# Side-chain replacements in a minibinder against a DUF3168 protein

The site posed a mixed chemical problem. Exposed methionines and aromatic rings lay among acidic and basic residues, so a binder had to cover nonpolar surface while accommodating the charges around it. The target was a DUF3168 domain-containing protein from Bacillaceae, and the binder was a helical miniprotein of 75 residues. All structures and effects on binding described here came from computational prediction, not from experiment.

Target sequence: MSLSVKTVYDLLMNDQELGNLMNKDMIFSINVPEDFQKVENAPIICITQISDFQSRFVSNKAFSSEISVQITVWAADLAKIDQFKTRLDTLMGENNWSQYTGMLDRDPTIDLFMLARRYRTTEILNDLSLLKHE

Starting binder: QSNFTPFARFMFRAFDLLSGLAEARDAGIRSPEAKEAAREVLRMYREHPEKRERIRRQMEVDGVTRDDLLAFANQ

Folding the sequences together gives this model.
Amino acid sequence: MSLSVKTVYDLLMNDQELGNLMNKDMIFSINVPEDFQKVENAPIICITQISDFQSRFVSNKAFSSEISVQITVWAADLAKIDQFKTRLDTLMGENNWSQYTGMLDRDPTIDLFMLARRYRTTEILNDLSLLKHE
Amino acid sequence: QSNFTPFARFMFRAFDLLSGLAEARDAGIRSPEAKEAAREVLRMYREHPEKRERIRRQMEVDGVTRDDLLAFANQ
Repeated sequence: MSLSVKTVYDLLMNDQELGNLMNKDMIFSINVPEDFQKVENAPIICITQISDFQSRFVSNKAFSSEISVQITVWAADLAKIDQFKTRLDTLMGENNWSQYTGMLDRDPTIDLFMLARRYRTTEILNDLSLLKHE
Repeated sequence: QSNFTPFARFMFRAFDLLSGLAEARDAGIRSPEAKEAAREVLRMYREHPEKRERIRRQMEVDGVTRDDLLAFANQ
């Protein structure tokens, strides 16, 4: 698990208001195990790291790179989705993760709404060290 | 890759490509990767008529126009 995904995971796990919205055992990193991809387990959250598009096409200086994560929520109704959208944007914004894009759709194969929110930070939260080997 | 449903995998792929193209456009980046990303979005749009509305909606959210896609794809 990358440092950024671990940081966000811990942030969600420590948030009391999210605990009121969901069973926190349904917060996952990287992927949702297939056995848990069921309507009866909703709401479900998955945290993934997003590759910075610009950094893939420009010479990288690790200390100046933005870090982006996606938080995806599957939930049974739009009222619940709205509660998650509001809480996640507030919680992430208070911790220097700025929402920059998102998606909302209905997944017809599992009969859940699917909210994806993407956040980025300019603070360096990755695994890289301040090593000097010039 | 995610262990999500095939629908989620398709939509997250389109989401990745469109958000990345918006950033490349705003930064003035013209790269082979951006060209291929735009061509993939156009292929997904052409080949999956049942998802065209969803792709158009996501383009609107990310601010990527049809002209943006064509400019990248034909660079």

Each mutant was compared with the parent sequence, meaning the best design up to that point.

## Helices 1 and 3 against the target's strands

Binding-wise, the Q58->Y mutant was predicted to be about unchanged. In helix 3, Q58 had packed against the target's M103 and hydrogen-bonded to the backbone of its G102. Tyrosine kept the M103 contact and turned to the target's D105 for packing and a hydrogen bond. One polar contact apparently substituted for another, and the starting design remained the parent sequence.

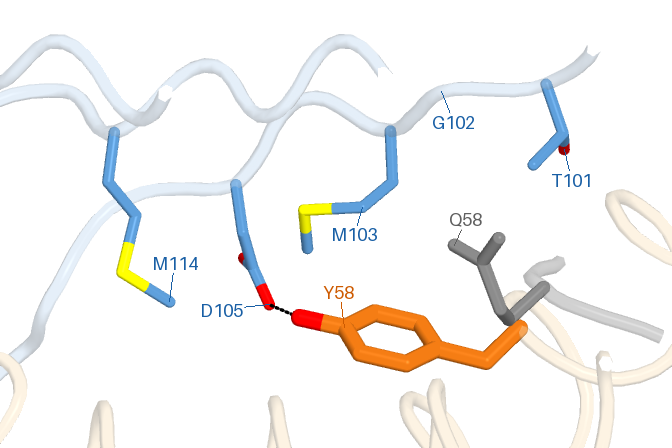
Q58->Y near the target's G102, M103 and D105, with the old side chain gray, the new one orange and target residues blue. The close-ups each come from a single predicted structure, whose polar contacts are dashed; only those that persist from model to model count as bonds in the text.

With F12->Y and S19->T engineered into helix 1, the binder was modelled as a far looser partner. F12 had rested on the target's T72, M103, M114 and A116, whereas tyrosine touched only Q70. Threonine gave up the serine's hydrogen bond to the target's R118 and lay against Y100 and T101. A hydroxyl may be unwelcome on the largely nonpolar patch under position 12, although either replacement could have been responsible.

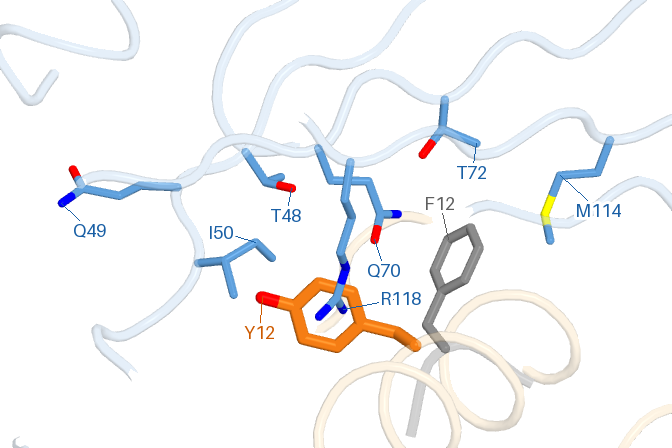
F12->Y with the target's Q70, T72, M114 and R118.

Grafting F15->Y and I29->A onto the parent sequence loosened its predicted grip. Tyrosine kept the helix 1 phenylalanine's contacts with the target's Q70, T101, G102, M103 and R118, and added hydrogen bonds to the backbone of T101 and G102. In the loop after that helix, alanine still touched the target's V58. These contacts did not explain the decline.

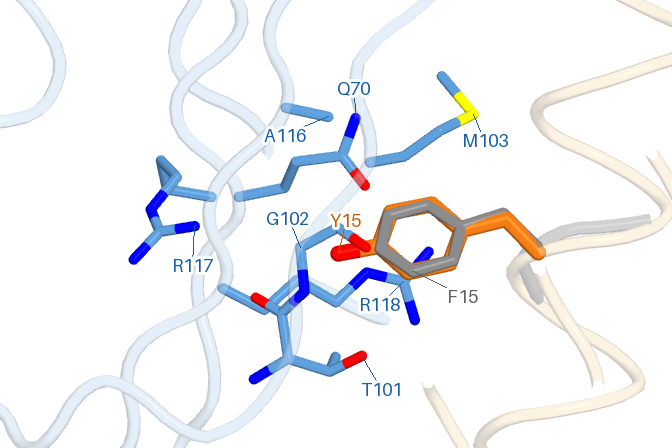
F15->Y with the target's Q70, T101, G102, M103 and R118.

The mutant carrying F7->L and E23->K was expected to bind less strongly. Near the start of helix 1, F7 had spanned the target's D105, D107, P108 and M114, but leucine reached only P108. Farther along, E23 had formed a salt bridge with the target's R120. Lysine paired with E66 instead, while placing its positive charge near R120. Lost packing and repulsion were both plausible costs.

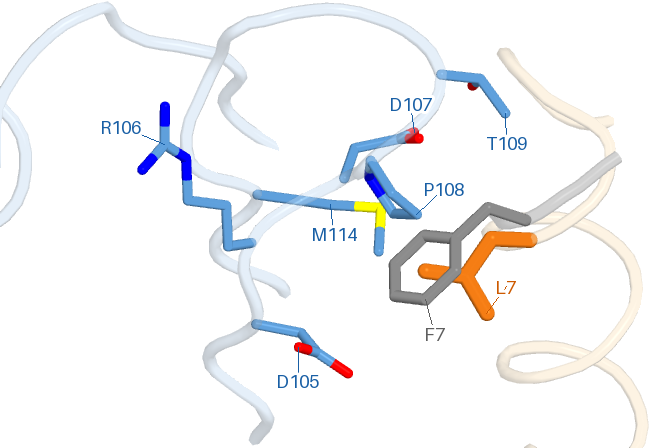
F7->L with the target's D105, D107, P108 and M114.

For F12->Y, D16->E and A34->L together, predicted binding was severely impaired. No reliable bound arrangement emerged, so new contacts could not be assigned. In the parent sequence, F12 covered the target's methionine patch, D16 paired with its R118, and A34 in helix 2 grazed its F57. Tyrosine at position 12 had now appeared in both of the largest declines, though never alone.

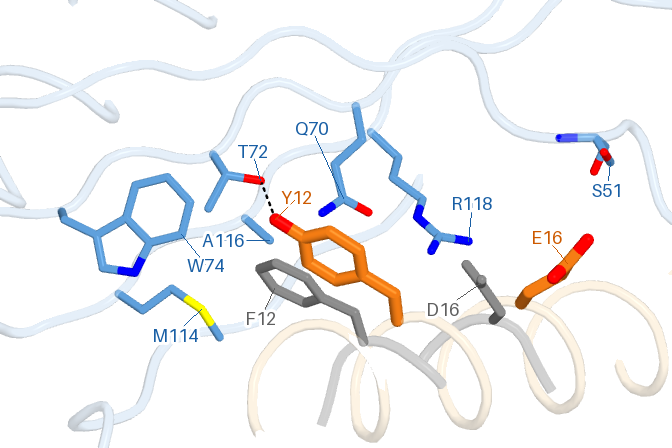
F12->Y and D16->E with the target's T72, M114, A116 and R118.

When F12->L and I29->L were introduced, the target gained a tighter predicted partner. L12 kept the contacts with the target's T72, M103 and M114 while giving up A116, and the side chain at position 29 moved from the target's V58 to F53. The methionine patch thus appeared to need no aromatic ring, although the gain could not be assigned to either leucine. This mutant became the parent sequence.

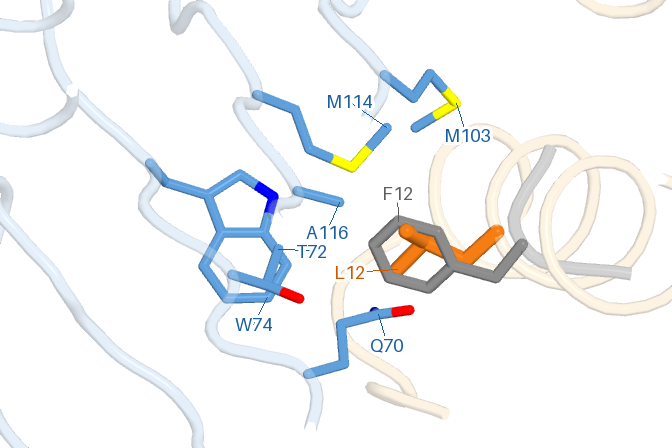
F12->L with the target's T72, M103, M114 and A116.

## The N-terminal loop and the surface around the target's R118

Adding T5->S and S19->L greatly weakened the modelled grip. In the N-terminal loop, T5 had hydrogen-bonded to the target's D107 and packed against D107 and I110, whereas serine made no lasting contact. L19 lay against the target's Q54, Y100 and T101 but could not hydrogen-bond to R118. Polar contacts were therefore lost at both positions, and new nonpolar contact apparently did not compensate.

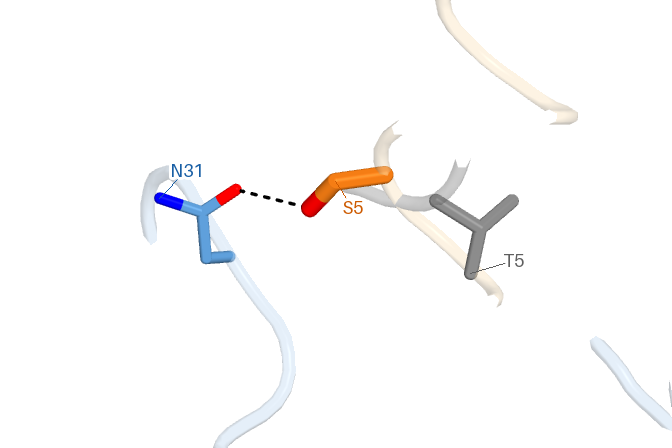
T5->S near the target's N31, with the old binder laid onto the new pose.

The F15->Q mutant was predicted to bind much less strongly. The ring had covered the target's Q70, T101, G102, M103, A116 and R118. Glutamine touched only T101 and R118, forming a hydrogen bond with the latter. This lone replacement suggested that broad packing was worth more here than an added polar contact.

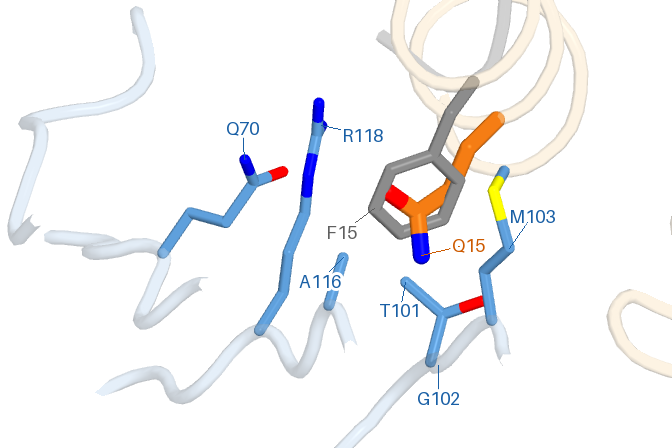
F15->Q with the target's Q70, T101, G102, M103, A116 and R118.

In binding terms, the mutant with R9->Q, S19->N and L29->I was computed to be improved. Neither residue at position 9 in helix 1 made steady contact with the target, and asparagine preserved the hydrogen bond to its R118. The restored isoleucine touched the target's F53, F57 and V58, where leucine had touched only F53. Wider nonpolar contact may have helped, but no replacement was isolated. All three were carried into the parent sequence.

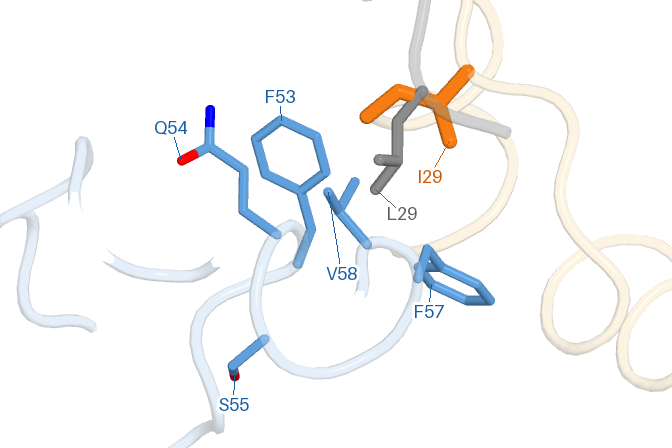
L29->I with the target's F53, F57 and V58.

Engineering in T5->S, E23->Y and R54->H gave a far looser partner in the prediction. Serine kept the hydrogen bond to the target's D107 but lost the packing on D107 and I110, consistent with a role for threonine's methyl group. Y23 lay against the target's F53 and Q54, with no charge to offer R120. In helix 3, H54 still touched and hydrogen-bonded to the target's D105, but lacked arginine's salt bridge and its bond to the R106 backbone. Any of these losses could have contributed.

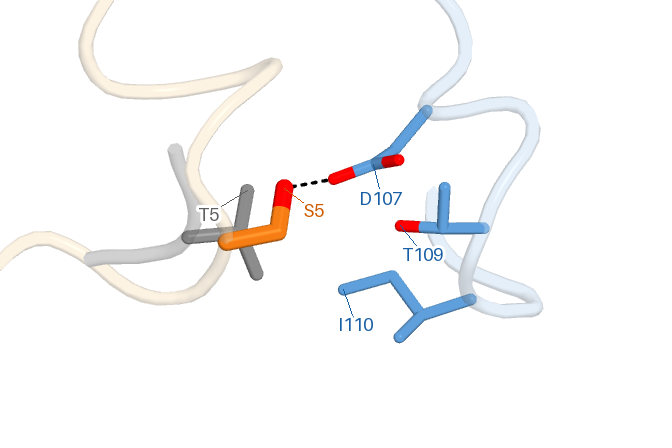
T5->S with the target's D107, T109 and I110.

Grafting D16->V, N19->Q and E23->Q onto the parent sequence sharply loosened its expected hold, and the binder could not be placed with confidence. D16 had formed salt bridges with the target's R56 and R118, N19 had hydrogen-bonded to R118, and E23 had paired with R120. Removing both acids from helix 1 plausibly left these arginines without partners, though the longer amide at position 19 may also have mattered.

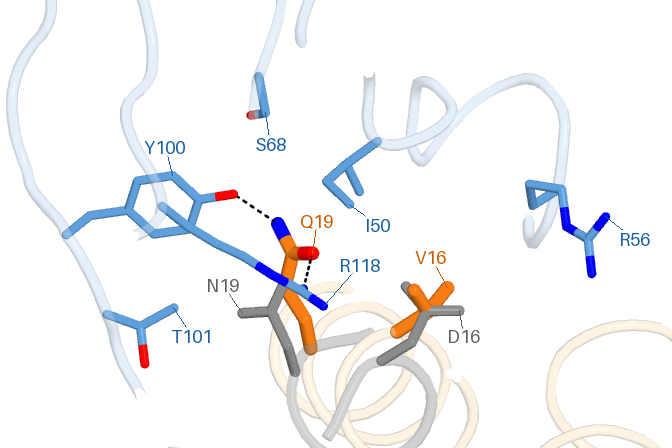
N19->Q and D16->V with the target's R56, Y100, T101 and R118.

The mutant combining F4->Q and F15->Y was modelled as binding far less strongly. In the N-terminal loop, F4 had nestled among the target's V32, Q37, I44, W74, I110 and L112, but glutamine only brushed Q37 and W74. Y15 again kept its packing and hydrogen-bonded to the target's backbone at T101 and G102. The contacts pointed toward the vacated hydrophobic pocket, although a cost from tyrosine could not be excluded.

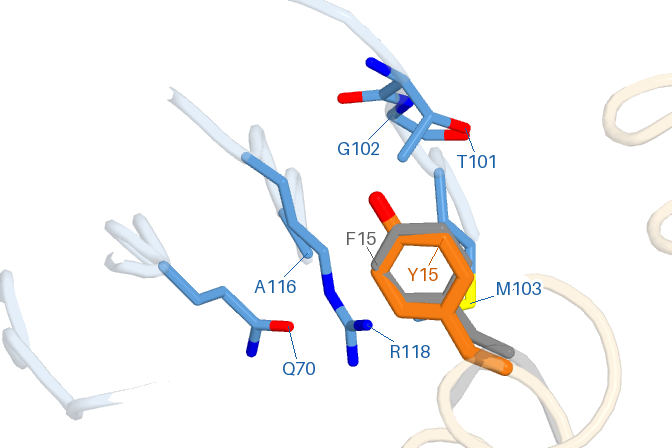
F15->Y with the target's T101, G102, M103, A116 and R118.

## Helix 3 and the interface rim

Binding-wise, the D62->E mutant was predicted to be improved. Both acids in helix 3 hydrogen-bonded to the target's T101. Elsewhere, the binder's A37 met the target's F53, its I29 moved from F53 to Q54, and its E23 came near the like-charged D52. The longer side chain may have let the helices settle more comfortably while still reaching T101, but the contacts offered no clear explanation. E62 was retained in the new parent sequence.

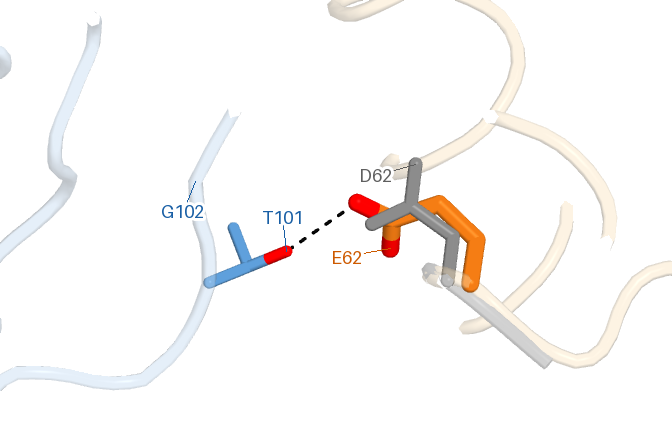
D62->E with the target's T101 and G102.

With F4->Y and A24->G built in, the binder was expected to be a much looser partner. Its pose shifted, and Y4 kept only the target's W74 from the original pocket. In helix 1, A24 had packed against the target's F53, which glycine scarcely reached. Glycine also tends to destabilize helices, so both replacements were possible causes.

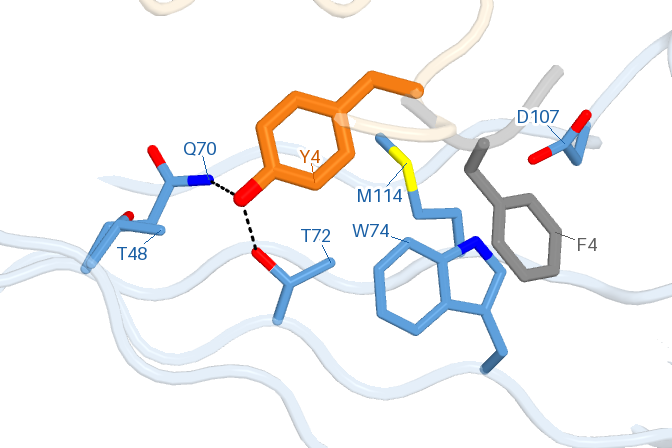
F4->Y near the target's T72, W74, D107 and M114, with the old binder laid onto the new pose.

## The surfaces around the target's W74 and M103

Placing F4->L and F15->H on the parent sequence greatly loosened its computed grip. Leucine touched the target's Q37 and W74 but missed V32, I44, I110 and L112. Histidine stayed on the target's T101, G102 and M103 but lost A116 and R118, and the binder's N19 no longer bonded to R118. Both smaller side chains seemed to cover too little surface, though their effects were not separated.

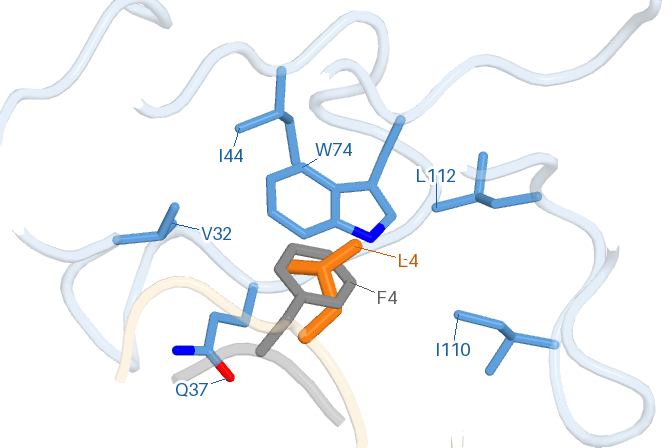
F4->L with the target's V32, Q37, I44, W74, I110 and L112.

The mutant with F4->Y alone was predicted to bind less strongly. Tyrosine held on to the target's V32 and W74 but lost Q37, I44, I110 and L112. The hydroxyl probably kept the ring from seating fully in this nonpolar pocket. The decline was milder than with A24->G included, implying that the glycine had carried a cost of its own.

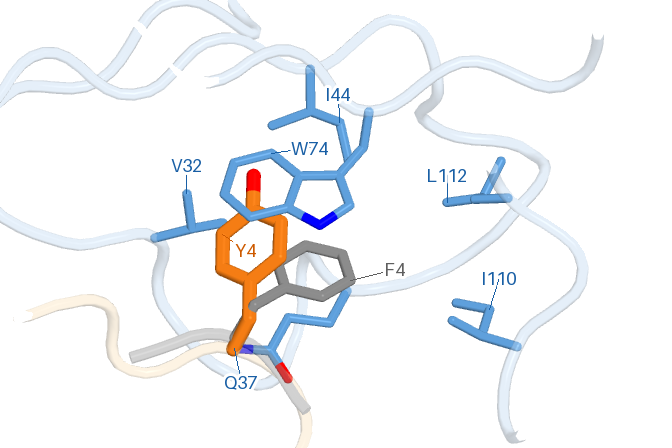
F4->Y with the target's V32, Q37, I44, W74, I110 and L112.

With L12->E, A27->I and S31->N, modelled binding was severely impaired. Glutamate left the target's M103 and M114 and hydrogen-bonded to Q70. I27, late in helix 1, gained contact with the target's Q54, while N31 in the following loop lost the serine's faint contact with the target's F57. A charge on the methionine patch was the likeliest cause, in line with the tyrosine mutants at position 12, but it was not tested alone.

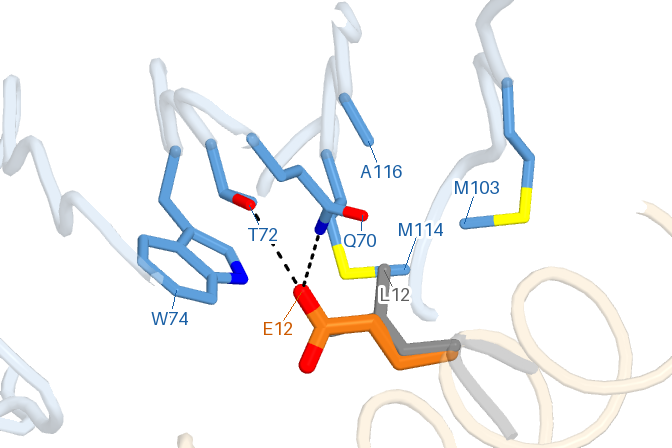
L12->E with the target's Q70, M103 and M114.

Engineering in F15->T produced a far looser predicted partner. Threonine only skimmed the target's T101, G102 and M103 and no longer reached A116 or R118. Nearby, the binder's L12 lost the target's M114, and its N19 lost the hydrogen bond to R118. As with glutamine, removing the ring appeared to uncover the patch and disturb neighboring contacts.

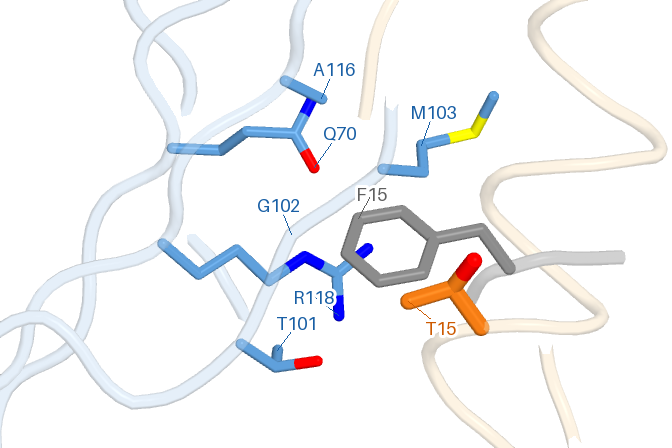
F15->T with the target's T101, G102, M103, A116 and R118.

## The resulting interface

The best design overall carried R9->Q, F12->L, S19->N and D62->E, with position 29 back at isoleucine. It was predicted to bind far better than the starting design, and its interface was modelled with confidence.

Final binder: QSNFTPFAQFMLRAFDLLNGLAEARDAGIRSPEAKEAAREVLRMYREHPEKRERIRRQMEVEGVTRDDLLAFANQ

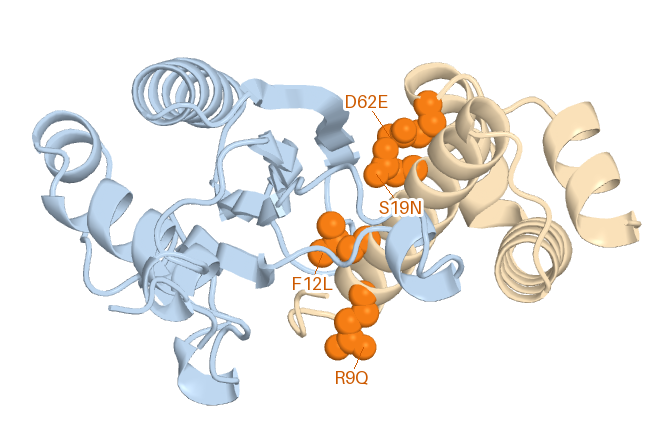
The final complex, with the target pale blue, the binder pale orange and side chains that differ from the start as orange spheres.

The predictions favored phenylalanine at binder position 4, filling the target's pocket around W74, and at position 15, covering the target's surface from T101 to R118. Single replacements supported both choices. Between them, the target's M103 and M114 were best served by a nonpolar residue at position 12, with leucine in the best design. Evidence from combined replacements also favored keeping T5 and F7 against the target's D107 loop, and A24 against its F53.

Around this core, the predictions favored complementary polar groups on the binder: D16 and E23 facing the target's R118 and R120, a short hydrogen-bonding residue such as N19 beside R118, R54 against the target's D105, and glutamate over aspartate at position 62 for its T101. They argued against polar or charged groups at positions 4 and 12, smaller side chains at 4 and 15, removal of the acids facing the arginines, and trading broad packing for an extra hydrogen bond.